Target, a Paenibacillus FeS cluster biogenesis domain-containing protein: MRIEVRDAAERAIINRLGGSGFTLKLVYDSEGCGCAVSGVPQIWVIDPIEPSADNPAAALSPVLILYEKRQEVFFEEQMRLDYDTEKKAFQLKSDQQIYNAGITLLDKRSAAGERR

Starting design, a 94-residue minibinder: SAEYLEAFKERVKQIVANYLQQGGNERKMRNQARRAIRVAFEFGVLLSPEQLRGIMEEARRELEGESPAVMRAYEVAKRIFLEVLPEELRKALQ

Folding the sequences together gives this model.
Amino acid sequence: MRIEVRDAAERAIINRLGGSGFTLKLVYDSEGCGCAVSGVPQIWVIDPIEPSADNPAAALSPVLILYEKRQEVFFEEQMRLDYDTEKKAFQLKSDQQIYNAGITLLDKRSAAGERR
Amino acid sequence: SAEYLEAFKERVKQIVANYLQQGGNERKMRNQARRAIRVAFEFGVLLSPEQLRGIMEEARRELEGESPAVMRAYEVAKRIFLEVLPEELRKALQ
């Protein structure tokens, strides 16, 4: 599974988080939302970790994006992460589907606040 | 495992919703169905035609009452998933 990080998304990530001190993780959140299709893709900001068999990399550059191997069924082989400057939201899509056009980064890092 | 089959069912429902939202593109749905089945096999979940029919029936029950358009999209999805399964099984065994 591969995610192409588009230039606008890269700039938005760097502007919000800086160039280091984080790993991104693509997560399918299946917590109930009261709709017929439950669950949406989200992007978590986590403390830096390396790819593993259970959490492989969907992107290595310009930023590291991990995913859970068991959640691969929710996604596609080739996807793109973009950023809508008017909505100030990330967009995850493929040639087949728009997965989520209103993604905000969810910071799940330790409560240390600033990271360098 | 039961957790993975639940995830597969949720993906089926996503594919149904996407078909409706994208104006009824069967080619895109077929590509998504093939991928979902292939990824399941790669994860070690071997889908028989009987298991797939069972998952599709569970998805139908959860979609029932949404709208006639959703149920028509579901019927297209049921046909497509069952059409692509034999080829994906053959590929996985070679």

The site comprised a helical stretch of the target (K69, R70, E72, V73 and F74), the loop after it (F75 to E77), and loop residues D95 to Q97 and Y99, together with M1, Y28 and V37. The binder faced it with its first two helices. All structures and binding changes came from a computational model of the interface, and none was measured. Each mutant was compared with the best design so far, termed the parent.

## A17->Y

In helix 1 of the binder, A17 packed against the target's V37. The change A17->Y was predicted to hurt binding. The tyrosine only grazed target S38, and among several shifts nearby, binder R11 lost its hydrogen bond to target Y99. The ring may have been too large for the space, and the parent was retained.

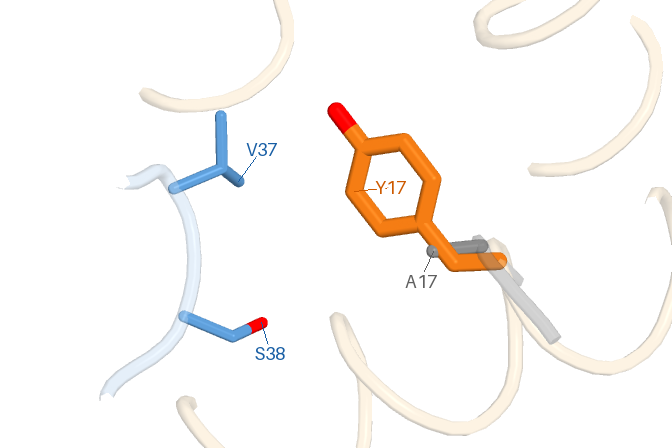
A17->Y near target V37 and S38, with the old side chain gray, the new one orange and target residues blue. In every panel, a dashed line is a polar contact in that particular model; the discussion ignores those that don't recur across predictions.

## R35->Y

Binder R35, in helix 2, formed salt bridges with target E72 and E77 and lay against E76 and E77. Per the model, R35->Y probably enhanced recognition of the target. The tyrosine hydrogen-bonded to E72 and packed against E72, F75, E76 and E77, while binder R38 took up a salt bridge with E77. The ring apparently covered this acidic patch more fully while a neighbour supplied the charge. This mutant became the parent.

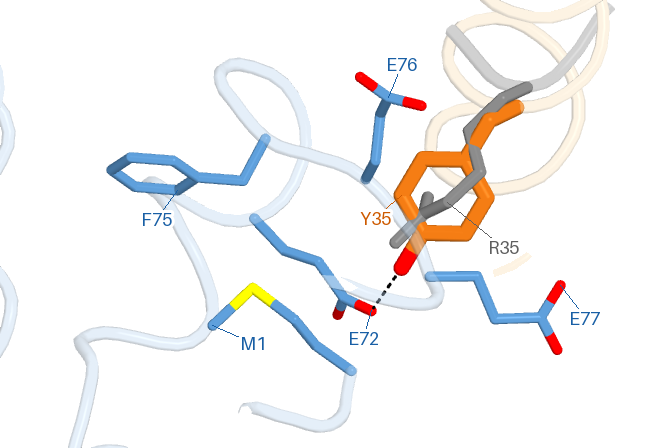
R35->Y with target M1, E72, F75, E76 and E77.

## E3->W

Near the start of helix 1, binder E3 made a salt bridge with target R70. Once E3->W was introduced, the binder was predicted to bind more tightly. The tryptophan rested against R70. An indole can offer arginine a broad surface and a cation–π interaction, which may have outweighed an exposed ion pair. The change was carried forward.

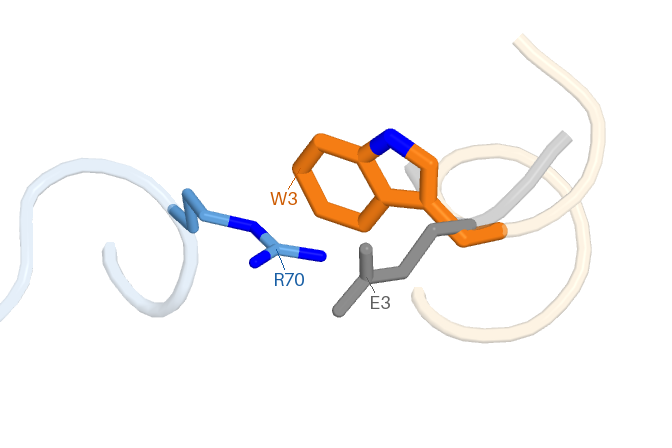
E3->W beside target R70.

## F43->H

Binder F43, in helix 2, also lay against target R70. F43->H rendered the binder more potent in predicted binding. Histidine kept that contact, and binder R11 gained a hydrogen bond to the backbone of target F75. A smaller, more polar ring may have suited these charged surroundings, although the local contacts did not explain the gain. H43 joined Y35 and W3 in the parent.

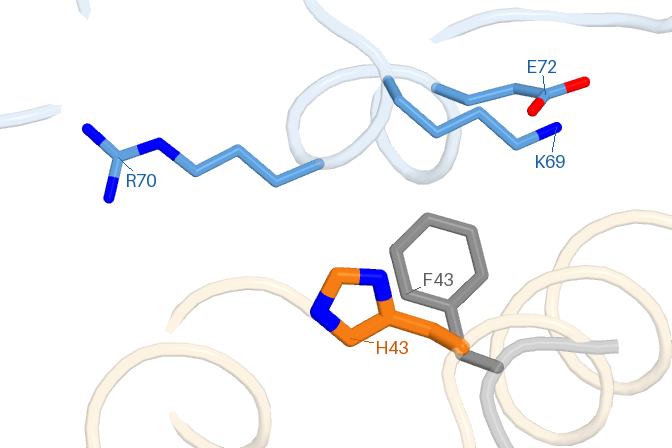
F43->H with target K69, R70 and E72.

## E10->V

In helix 1 of the parent, E10 only brushed target V37 and F74. With E10->V in place, modelled binding was about the same. Valine packed against F74, but this small hydrophobic contact seemed to add little, and the change was not kept.

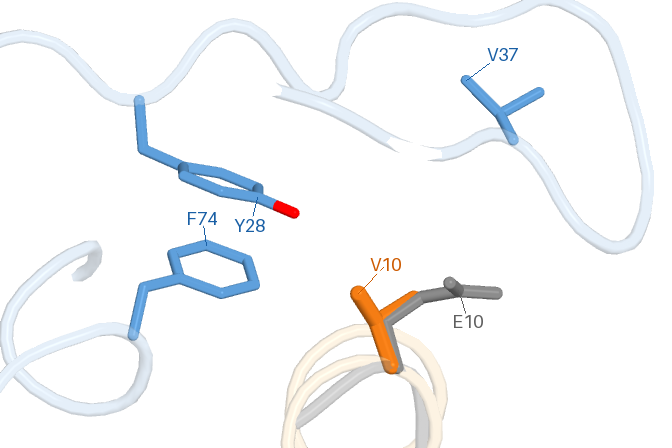
E10->V with target Y28, V37 and F74.

## F8->W

Binder F8, in helix 1, made only glancing contact with target V73. F8->W made little difference to predicted binding. The larger ring packed against V73 and binder H43 gained a hydrogen bond to target E72, but binder Y35 lost both its hydrogen bond and its packing with E72. Gains and losses may have cancelled, and F8 stayed.

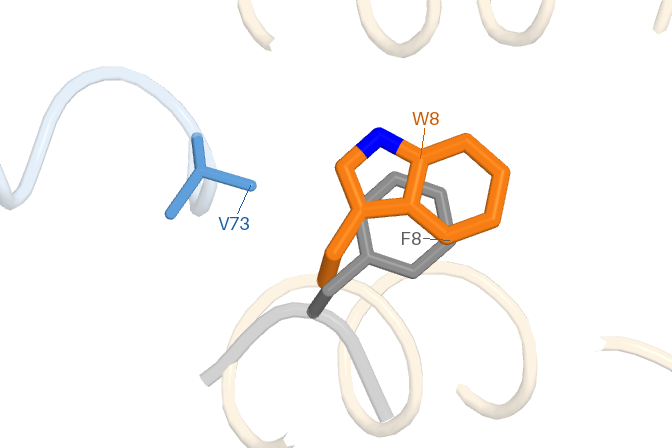
F8->W beside target V73.

## Y35->R

The parent's Y35 hydrogen-bonded to target E72 and lay across E72, F75, E76 and E77. According to the model, the reversion Y35->R probably impaired recognition severely. Arginine restored the salt bridges to E72 and E77, but the packing on E72 and F75 disappeared, as did binder R38's bridge to E77 and binder R11's bond to the F75 backbone. Charge pairing seemed a poor substitute for the ring and the contacts around it, so Y35 remained.

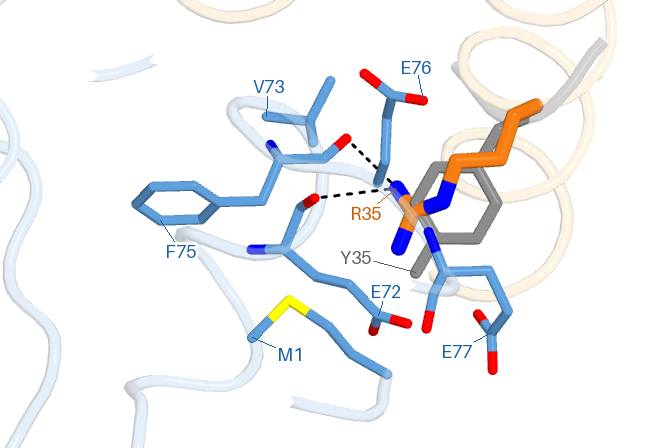
Y35->R with target M1, E72, V73, F75, E76 and E77.

## Q22->H

Binder Q22, in helix 1, lay just within reach of target Q96. After Q22->H, the binder was expected to bind much as before. Histidine likewise only skimmed Q96, suggesting that neither side chain was close enough to matter. The parent was unchanged.

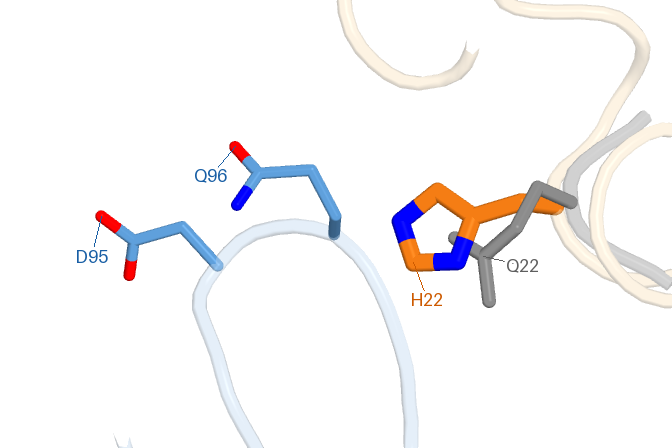
Q22->H near target D95 and Q96.

## K28->W

In helix 2, binder K28 hydrogen-bonded to the backbone of target D95 and packed against Q96. K28->W rendered the binder less potent in the prediction. Tryptophan still contacted Q96, and binder Q32 gained packing on target E76, but the D95 bond was gone. Binder N18 and N31 also lost contacts with Q96, and R11 its bond to target F75. The bulky ring may have disturbed the fit around this loop, and it was discarded.

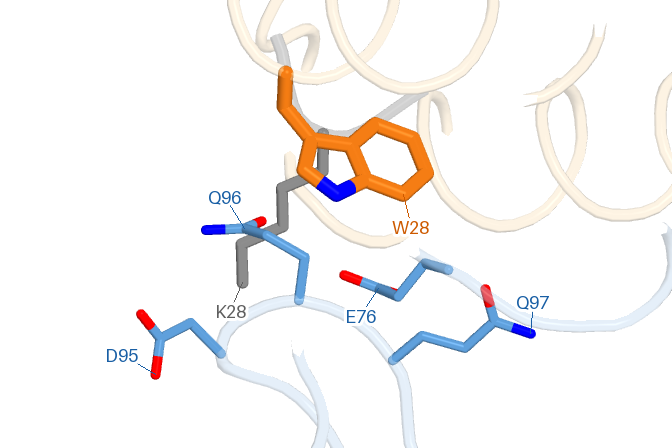
K28->W with target E76, D95, Q96 and Q97.

## R11->Q

From helix 1, binder R11 packed against target V73, F74 and Y99 and hydrogen-bonded to Q97, Y99 and the F75 backbone. With R11->Q in place, predicted binding was far worse. The model could not place the mutant on the target with confidence, so no new contacts could be assigned. Glutamine presumably lacked the reach and the multiple donors needed to join the two parts of the site. R11 was retained.

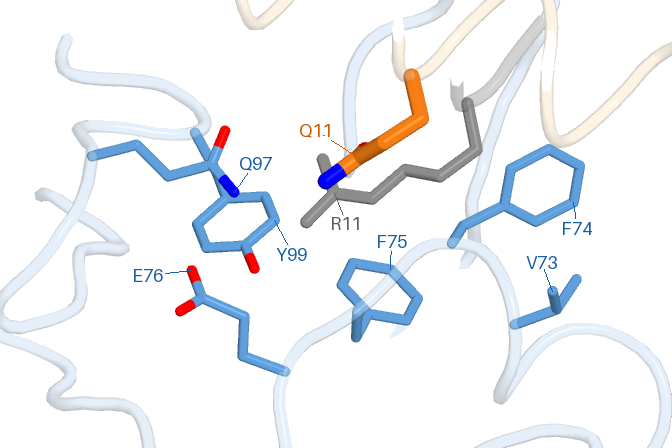
R11->Q with target V73, F74, F75, E76, Q97 and Y99.

## Y35->S

Binder Y35 covered target E72 and F75 to E77, with a hydrogen bond to E72. Y35->S was computed to hurt binding. Serine scarcely reached E76 and E77, and binder R11 lost contacts with target V73 and F75, while hydrogen bonds around target Q96 and Q97 rearranged. A hydroxyl without the ring appeared insufficient, although the loss was smaller than with arginine. Tyrosine stayed.

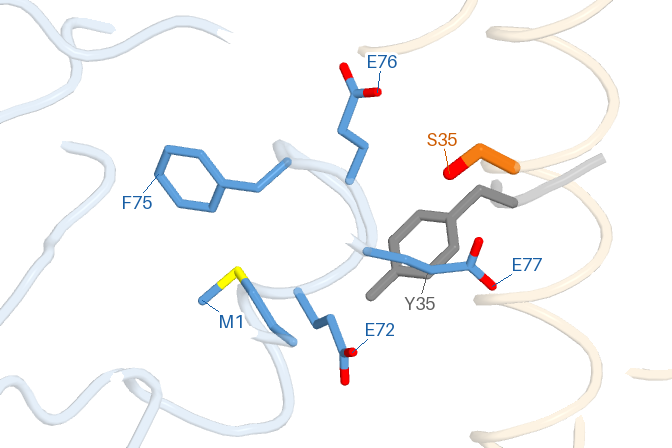
Y35->S with target M1, E72, F75, E76 and E77.

## Q32->R

Binder Q32, in helix 2, packed against target Q96 and hydrogen-bonded to Q97. In the model, Q32->R probably impaired recognition by a wide margin. Arginine lay against both glutamines and bonded to the Q96 backbone, but binder N18 lost its own bond to that backbone. Binder R11 lost its bond to target F75 and its packing on Y99. The longer, charged side chain may have crowded this polar network, and it was not adopted.

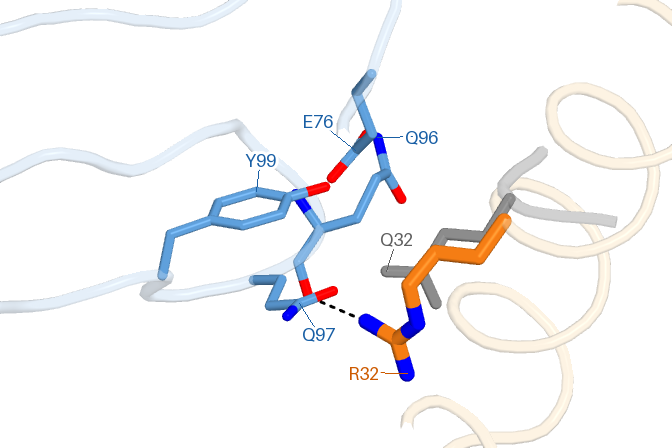
Q32->R with target E76, Q96, Q97 and Y99.

## Q32->N

The same binder glutamine, with its contacts to target Q96 and Q97, was next shortened by one methylene. Once Q32->N was made, the binder was predicted to bind more loosely. Asparagine preserved both contacts and binder Q14 gained packing on target Y28, while binder K28 lost its bond to target D95. These shifts did not clearly explain the decline, though a shorter amide may have strained the geometry. Q32 was kept.

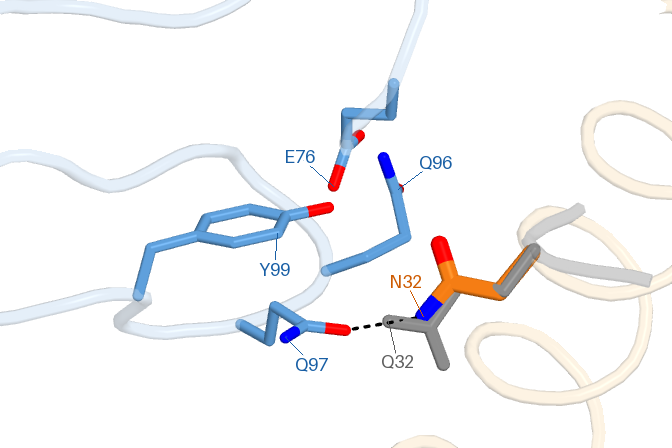
Q32->N with target E76, Q96, Q97 and Y99.

## K28->A

Binder K28 reached the backbone of target D95 and leaned on Q96. K28->A left the binder about as potent in predicted binding. Alanine gave up the D95 bond but still packed against Q96, and binder Q14 gained contact with target Y28. That bond thus appeared dispensable, pointing to bulk as the problem with tryptophan. The parent stood.

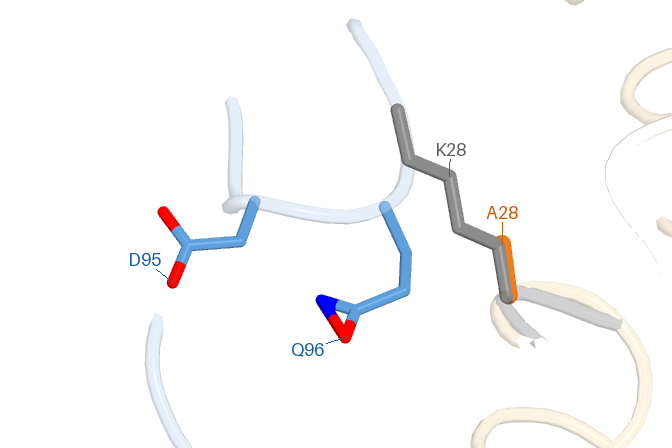
K28->A with target D95 and Q96.

## K28->I

The binder lysine contacting target D95 and Q96 was then exchanged for a branched hydrophobic residue. With K28->I in place, the binder was expected to bind about equally well. Isoleucine packed against Q96 without the D95 bond. Binder Q22 and N31 gained hydrogen bonds to Q96, while N31 and Q32 lost packing on it. A moderate side chain seemed to be accommodated without benefit, and lysine remained.

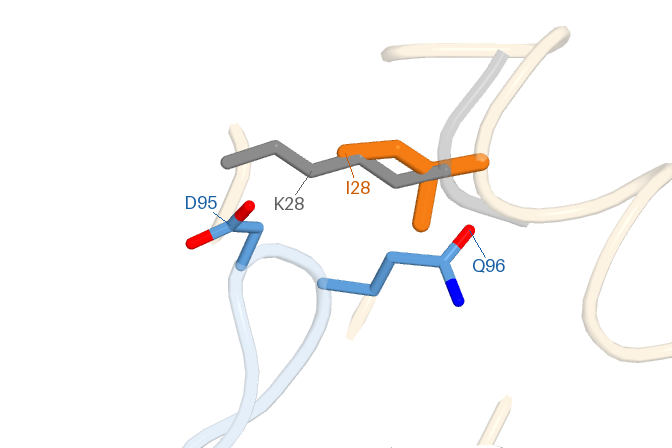
K28->I with target D95 and Q96.

## Q22->A

In the parent, Q22 had only a marginal contact with target Q96. Q22->A did not appreciably change predicted binding. Alanine made no consistent contact with the target, which, like the histidine result, suggested a peripheral position. The change was not carried forward.

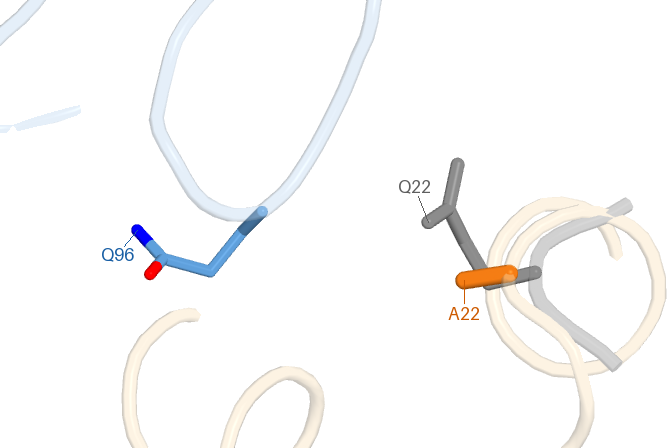
Q22->A near target Q96.

## The final design

The best design combined R35->Y, E3->W and F43->H. It was predicted to bind far better than the starting design, and its interface was modelled with confidence.

Final sequence: SAWYLEAFKERVKQIVANYLQQGGNERKMRNQARYAIRVAFEHGVLLSPEQLRGIMEEARRELEGESPAVMRAYEVAKRIFLEVLPEELRKALQ

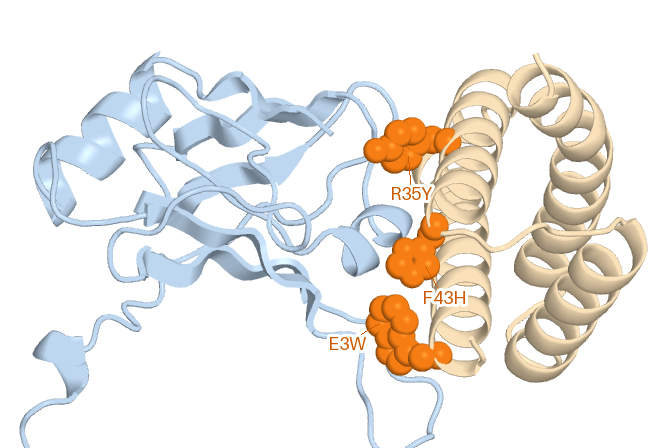
The final complex, with the target pale blue, the binder pale orange and the side chains that differ from the start as orange spheres.

## What the predictions favored

The predictions favored an interface carried by binder positions 11, 32 and 35. Arginine at 11 linked target V73 to F75 with Q97 and Y99. Glutamine at 32 met target Q96 and Q97, supported by binder N18, and outperformed both asparagine and arginine. At 35, tyrosine across target E72 and F75 to E77 was preferred to arginine or serine, with binder R38 pairing with E77. Around target R70, the model favored tryptophan at binder position 3 and histidine at 43, and in the final design W3 also joined Y4 and A7 on the hydrophobic pair of target V73 and F74.

Binder positions 8, 10 and 22 tolerated the changes tried, and 28 accepted alanine or isoleucine. The predictions argued against large aromatic rings at 17 and 28, against shortening R11 or resizing Q32, and against choosing side chains by opposite charge alone, since rings were preferred to salt bridges at both 3 and 35.